Side-chain replacements in a nanobody against a bacterial DUF6881 protein

Our target is a DUF6881 domain-containing protein from bacteria, and the sequence we use is: MSQARSYLRVEWVHDFATEPVMLYSELDDEMWELRKVEVFRNGTAGCADQNGRTGDTKLSKEPLPSIEEIGADPQFKPVEIGADEFEKIWTQYAS

We start from this nanobody, with residues numbered sequentially along each chain rather than by an antibody scheme: QVQLQESGGGLVQPGGSLRLSCAASGRTSSLGLMGWFRQAPGKGREFVASIIWAIGDTDYTDSVKGRFTISRDNAKNTMYLQMNNLKPEDTATYYCARAELSSRRLLRELVDHWGQGTQVTVSS

This is the structural model for those sequences.
Amino acid sequence: MSQARSYLRVEWVHDFATEPVMLYSELDDEMWELRKVEVFRNGTAGCADQNGRTGDTKLSKEPLPSIEEIGADPQFKPVEIGADEFEKIWTQYAS
Amino acid sequence: QVQLQESGGGLVQPGGSLRLSCAASGRTSSLGLMGWFRQAPGKGREFVASIIWAIGDTDYTDSVKGRFTISRDNAKNTMYLQMNNLKPEDTATYYCARAELSSRRLLRELVDHWGQGTQVTVSS
């Protein structure tokens, strides 16, 4: 039985220059982050996977909460996305 | 209003472990940025670890990285600090703290709710 992957895009609504505005996650079937991209307001990004990271971006050390839990905080706007959207962002920033 | 209550402190030998808990009650629909500070006698409260409640993202002060793990249980509205490989320098009163989320760094001056503190003593 194959392990399902899911993908999440979370907008973080704020005015700060030093925090990401968009967070992308690849998740395993237990909601652990396998890859992550954080995109900042100036267009730069940090990336992480199990092999390494750029910038200050780190994989979560816990399973991510459900989309409903994340969205309960109005600063966050989570959306489930497809693998193709995640791979496009990953390829763009993780090289 | 949010009320915060710590527990789990105690006396432990160097190299030992403790797990602190912080139960949140009252208005808990958005806990924002939560974390732990500690205060040794004669010193100010210093940042230890934080977690963005909604997304689980964590941060740590350098002296505890690799030894302490912050976590939370959303169903119980409870934050935890697992402290492993404790050192005498970790001796302090540990405070649970909450702030509005304005950065992933939990700044002392932005904390709007504190717990009462729980004592951790690391002594041979």

All structures and effects on binding here are computed, not measured, and may be mistaken.

We begin with L33E in the binder's CDR1, where Leu33 has no steady contact with the target. The replacement is predicted to destabilize the complex greatly, and no reliable binding pose emerges. Leucine may support the binding loops in a way that a charged glutamate cannot, but the contacts don't tell us. The starting design remains our reference, the design we edit and compare against.

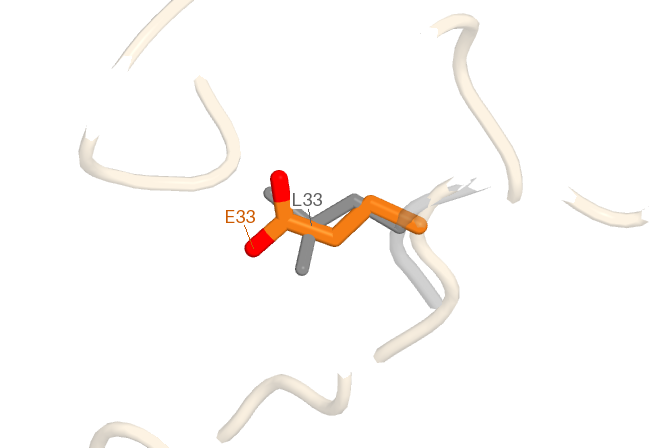
L33E, with the old side chain in gray and the new in orange; target residues, blue in close-ups, are too distant to be drawn here. Here and below, any dashes link polar atoms that lie close in one sampled model; the text counts only contacts that most of the models share.

Now consider A54R in CDR2. The binder's Ala54 rests against the target's Asp73 and Phe76. This candidate is computed to be highly unfavorable, and its placement on the target is uncertain. Arginine could in principle pair with the aspartate, but there is probably too little room for it.

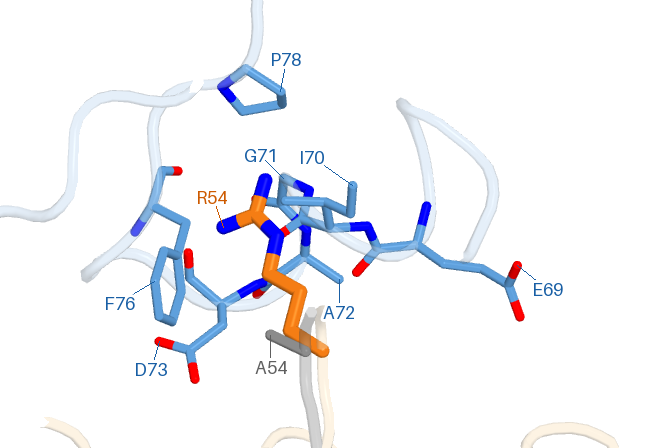
A54R, laid onto the earlier design's pose, with target residues including Ile70, Asp73 and Phe76.

In CDR3 we try R104N. The binder's Arg104 forms salt bridges with the target's Glu19 and Glu38, plus a backbone hydrogen bond to Glu19. The change is predicted to destabilize the complex. Asparagine touches the target's Phe16 and Glu19 and hydrogen bonds to its Thr18, but the pose shifts, and binder residues Ala54, Arg72 and Ser102 lose their packing against target Asp73, Pro65 and Phe16, respectively. A short, neutral side chain apparently cannot anchor the loop to this acidic patch.

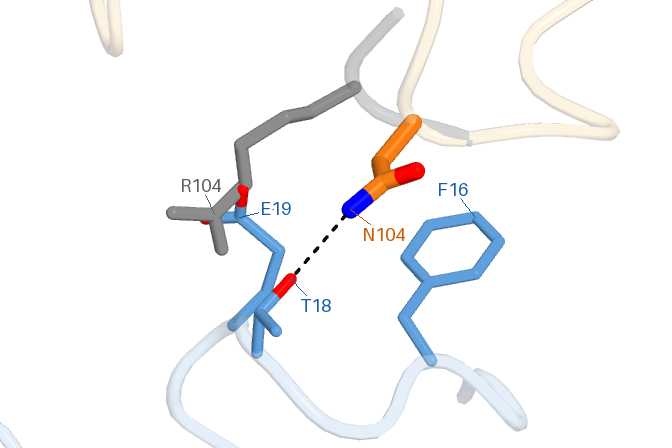
R104N, with the old binder laid onto the new pose, beside the target's Phe16, Thr18 and Glu19.

The next candidate combines S29I, S30K and S102M. Of these binder serines, Ser29 grazes the target's Ala72, Ser30 hydrogen bonds to its Asp73, and Ser102 lies against its Phe16. Together the replacements are computed to be about neutral. Isoleucine finds no steady partner, lysine makes a salt bridge with Asp73, and methionine keeps the Phe16 contact. An exposed salt bridge may be worth little more than the hydrogen bond it replaces. We keep the serines.

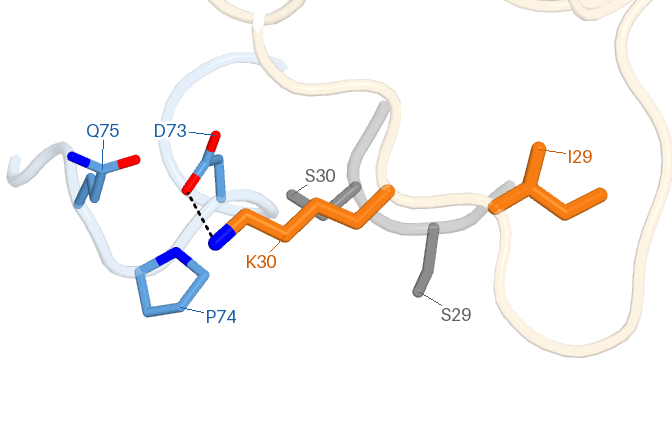
S30K and S29I near the target's Asp73, Pro74 and Gln75.

What about S103T, where the binder's Ser103 sits against the target's Glu19? Predicted stability is essentially unchanged. Threonine gains a hydrogen bond to Glu19, while the one from binder Ser30 to target Asp73 disappears, so the two may cancel. The reference stays as it is.

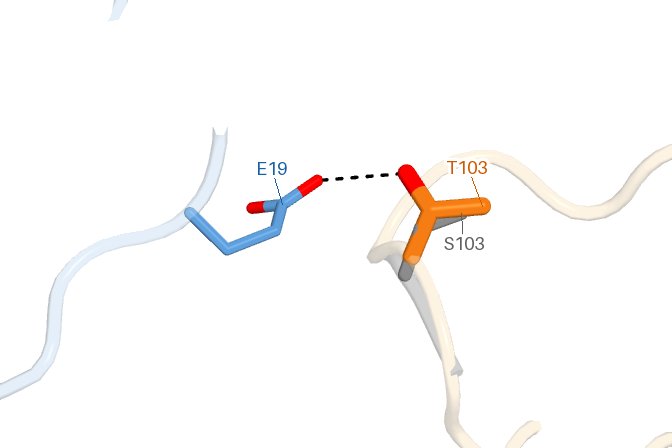
S103T beside the target's Glu19.

We turn to S30Q, A54R and S102N. In the reference, binder Ser30 hydrogen bonds to target Asp73, Ala54 touches target Asp73 and Phe76, and Ser102 touches target Phe16. The combination is predicted to destabilize the complex severely and yields no trustworthy pose. A54R is the natural suspect, having done the same alone, though we cannot judge the other two separately.

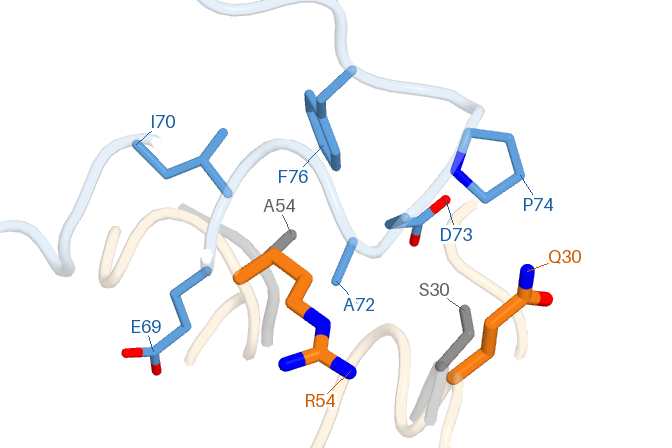
A54R and S30Q with target residues including Ile70, Asp73 and Phe76.

Another candidate carries A54L, D57L and R104K. The binder's Ala54 meets target Asp73 and Phe76, its Asp57 lies near the like-charged target Glu38, and its Arg104 pairs with target Glu19 and Glu38. These replacements are computed to be very unfavorable, with no dependable pose to inspect. Removing a repulsion while keeping a positive charge sounds harmless, but leucine may crowd position 54, and lysine lacks arginine's broad hydrogen-bonding group. Any of the three could contribute.

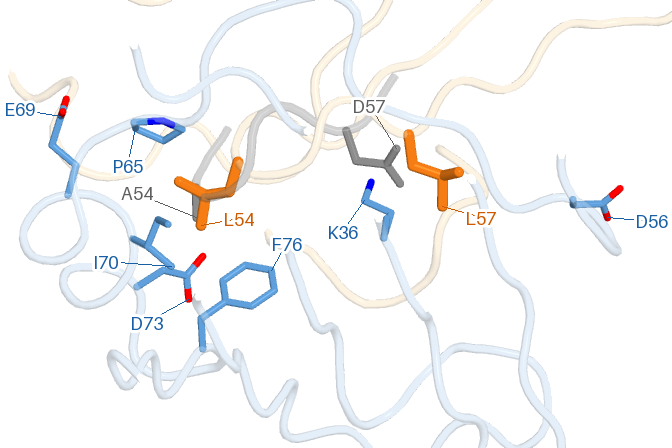
A54L and D57L with target residues including Lys36, Ile70, Asp73 and Phe76.

Next is G56V in CDR2, where the binder's Gly56 only brushes the target's Ser60. This replacement is predicted to stabilize the complex greatly. Valine settles against the target's Glu62 and Pro65, while the binder's framework Arg72 gives up its contact with that proline. The likely gain is that a compact nonpolar side chain covers surface that glycine leaves open, and it may also stiffen the loop. G56V is carried forward as the new reference.

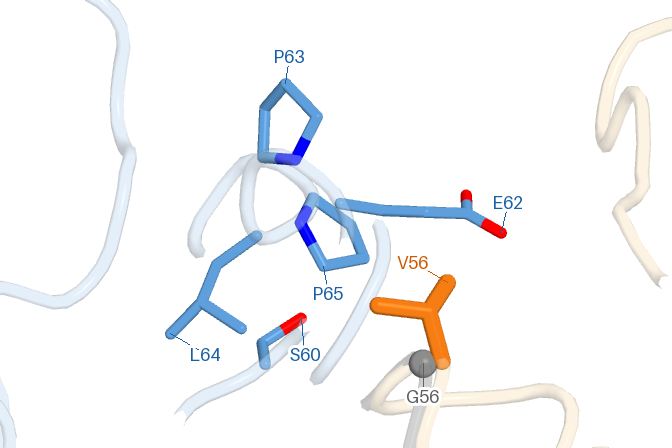
G56V beside the target's Ser60, Glu62, Pro63, Leu64 and Pro65.

From there we try V56L, S103F and R104P. The binder's Val56 contacts target Glu62 and Pro65, Ser103 contacts target Glu19, and Arg104 holds target Glu19 and Glu38. The result is computed to be strongly unfavorable. Leucine keeps valine's partners and phenylalanine meets the target's Phe16, but proline merely touches Glu19, having neither a charge nor a backbone NH to offer. Binder Ile52 gains contact with target Trp12. Binder Asp57 escapes Glu38 but loses a salt bridge that the reference makes to target Lys36, and binder Thr58 loses its backbone hydrogen bond to target Lys58. Removing the arginine plausibly explains part of the cost.

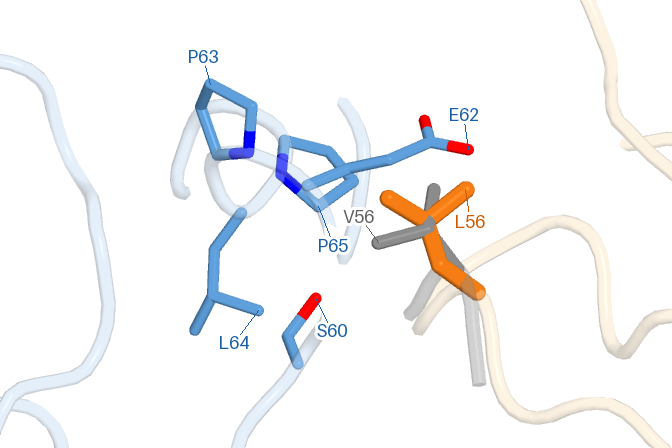
V56L with target residues including Glu62, Leu64 and Pro65.

Back in CDR1, L33Y replaces the binder's Leu33, which has no regular partner on the target. This candidate is predicted to destabilize the complex by a large margin. Tyrosine finds no steady contact either, and two links vanish elsewhere: the salt bridge from binder Asp57 to target Lys36, and the backbone hydrogen bond from binder Leu101 to target Gln75. In this setting, the ring may disturb neighboring loops without giving anything back.

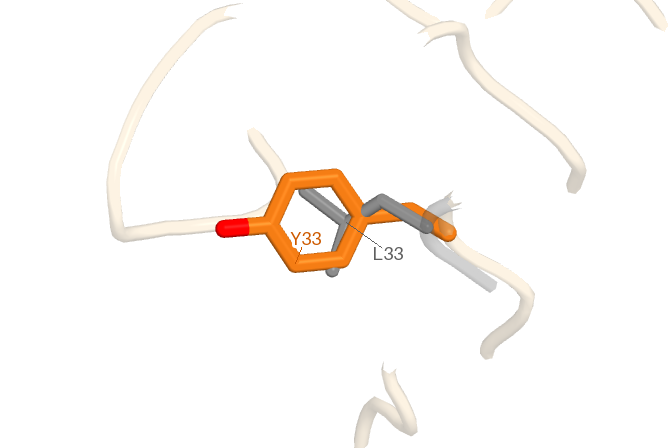
L33Y, with no target residue near enough to be drawn.

Now take A54L, D59S and S103R. The binder's Ala54 lies against target Asp73 and Phe76, Asp59 just reaches target Lys58, and Ser103 touches target Glu19. The set is computed to be highly unfavorable, and the binder cannot be placed with confidence. Every candidate with a larger residue at position 54 has behaved this way, which suggests crowding, although leucine has not been tested there alone.

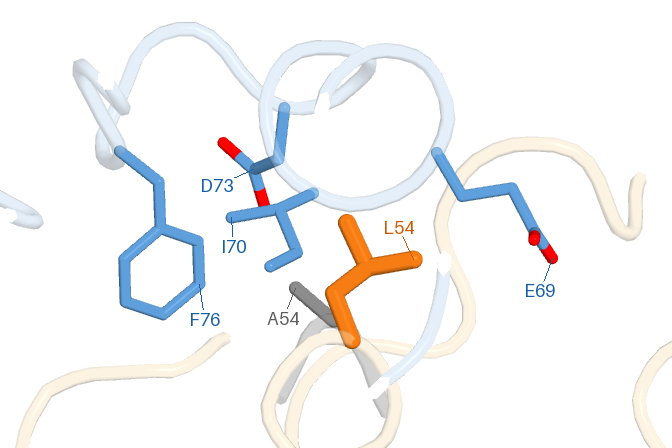
A54L among the target's Glu69, Ile70, Asp73 and Phe76.

With S102T, we add a methyl group to the binder's Ser102, which leans on the target's Phe16. The replacement is predicted neither to stabilize nor to destabilize the complex appreciably. Threonine keeps the same contact, and its methyl seems to find nothing further. Serine stays in the reference.

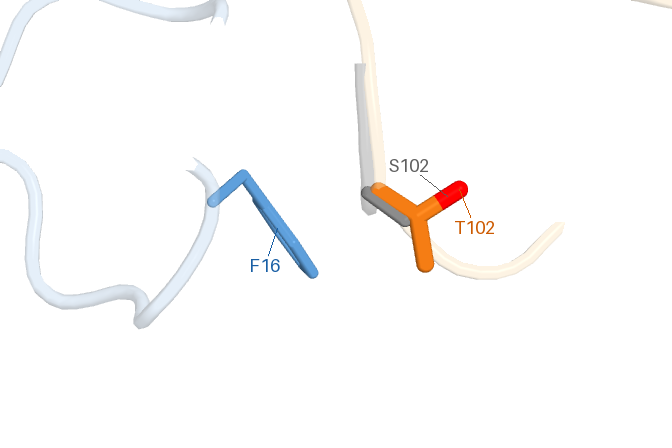
S102T next to the target's Phe16.

One position earlier, we try L101Y. The binder's Leu101 nestles against the target's Trp12, Gln75 and Phe76, with a backbone hydrogen bond to Gln75. Tyrosine here is computed to be very unfavorable. It keeps those packing partners, reaches target Phe16 and hydrogen bonds to target Asp73, and binder Ile52 gains contact with Trp12. But the backbone bond is gone, as is binder Ser102's contact with Phe16. Perhaps the ring pushes CDR3 out of position, at a cost that the added contacts cannot repay.

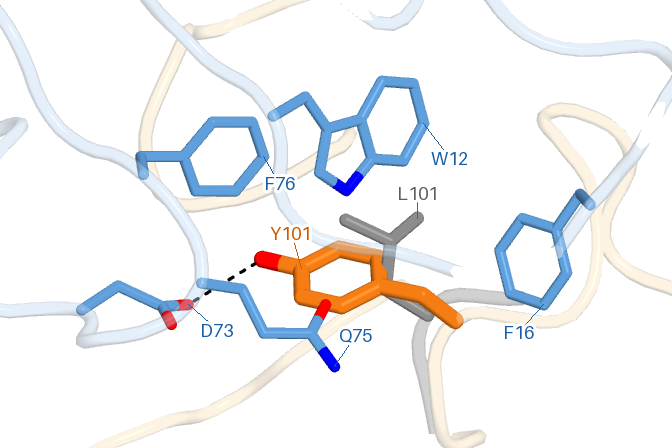
L101Y among the target's Trp12, Phe16, Asp73, Gln75 and Phe76.

L101M replaces that same leucine beside target Trp12, Gln75 and Phe76 with an unbranched side chain. It is predicted to destabilize the complex, though less than tyrosine. Methionine retains Trp12, Gln75 and the backbone hydrogen bond, but lets go of Phe76. Leucine's branched shape probably fits better between the two aromatic rings, and we keep it.

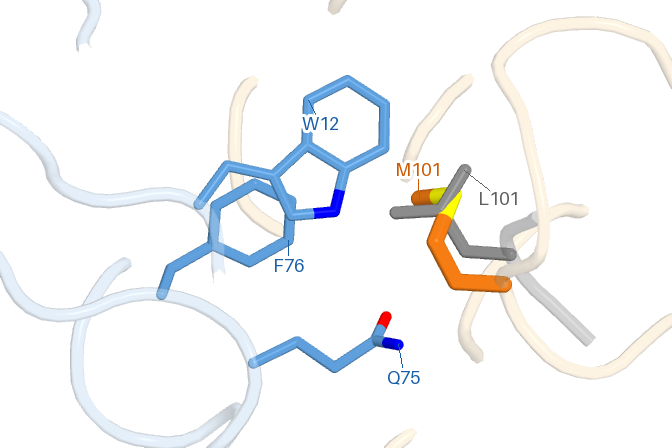
L101M with the target's Trp12, Gln75 and Phe76.

In CDR2, T58V exchanges a hydroxyl for a methyl on the binder's Thr58, which has a backbone hydrogen bond to the target's Lys58. The computed effect is roughly neutral. Valine has no steady target contact, so that bond may contribute little. The reference still carries only G56V.

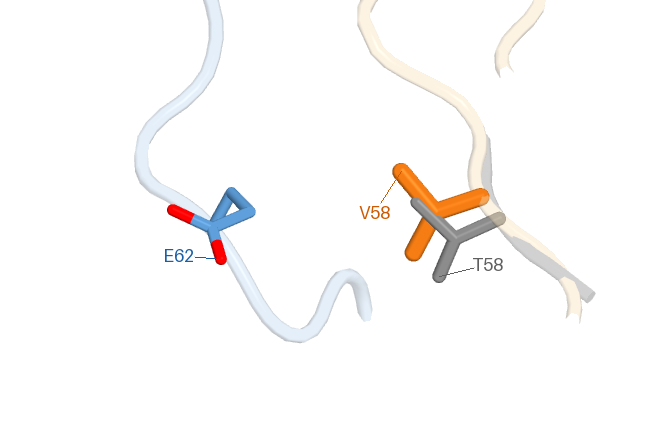
T58V near the target's Glu62.

Now we combine L33Y, I55L and S103T. The binder's Leu33 lacks a steady contact, Ile55 rests on target Ile70 and Phe76, and Ser103 touches target Glu19. This candidate is predicted to stabilize the complex, and it becomes the reference. Tyr33 now both packs against and hydrogen bonds to the target's Trp12 and Gln75. Leu55 keeps isoleucine's partners, and Thr103 touches target Phe16 as well as Glu19.

Their neighbors adjust too. Binder Ile52 reaches Trp12, binder Ala54 trades target Asp73 for Ile70, and binder Glu100 takes over the backbone bond to Gln75 from Leu101, which also leaves Trp12. Remember that L33Y alone is computed to be highly unfavorable, and S103T alone, in the starting design, neutral. The accompanying replacements may let tyrosine reach the target, but no single one can take the credit.

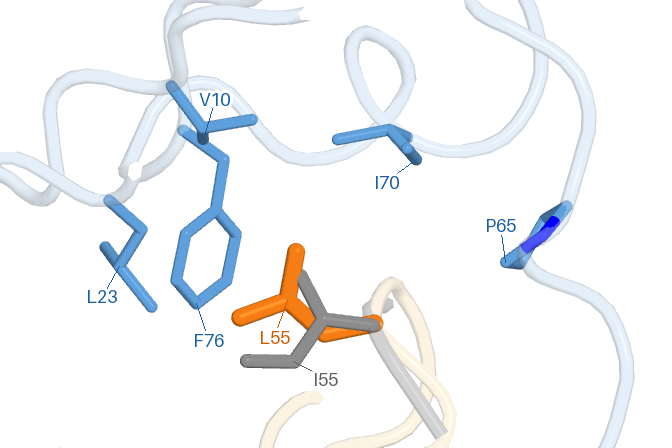
I55L among the target's Val10, Leu23, Pro65, Ile70 and Phe76.

That candidate is the best overall. With L33Y, I55L, G56V and S103T, it is computed to be far more favorable than the start, and its interface is modelled with confidence. Its sequence is: QVQLQESGGGLVQPGGSLRLSCAASGRTSSLGYMGWFRQAPGKGREFVASIIWALVDTDYTDSVKGRFTISRDNAKNTMYLQMNNLKPEDTATYYCARAELSTRRLLRELVDHWGQGTQVTVSS

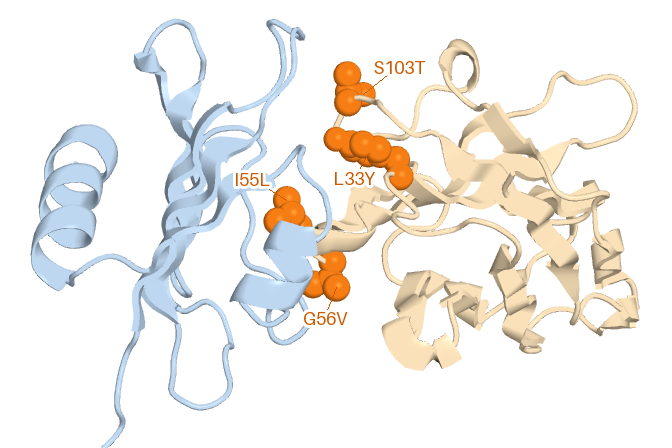
The whole final complex, with the target in pale blue, the binder in pale orange and the side chains that differ from the start as orange spheres.

So what does this target want from a binder? The predictions favor a closely fitted, nonpolar stretch in CDR2: Ile52 against the target's Trp12 and Phe76, a small Ala54 and an aliphatic residue at 55 against its Ile70 and Phe76, and Val56 over its Glu62, Leu64 and Pro65. That valine is the one gain we can assign to a single replacement.

Around this core, they favor arginine at binder position 104, facing the target's Glu19 and Glu38. The final model adds polar links from binder Ser30 to target Asp73, Asp57 to target Lys36, and framework Arg72 and Asn74 to target Glu69. Leucine is preferred at binder position 101, judging by candidates made before the contacts there rearranged, while positions 58 and 102 tolerate modest changes. Tyrosine at 33 is favored only in company with Leu55 and Thr103, where it reaches the target's Trp12 and Gln75.

On the binder, the predictions argue against bulk at 54, glutamate at 33, tyrosine or methionine at 101, and giving up the arginine at 104. They favor filling open space with a side chain that fits, and judging each replacement together with its neighbors.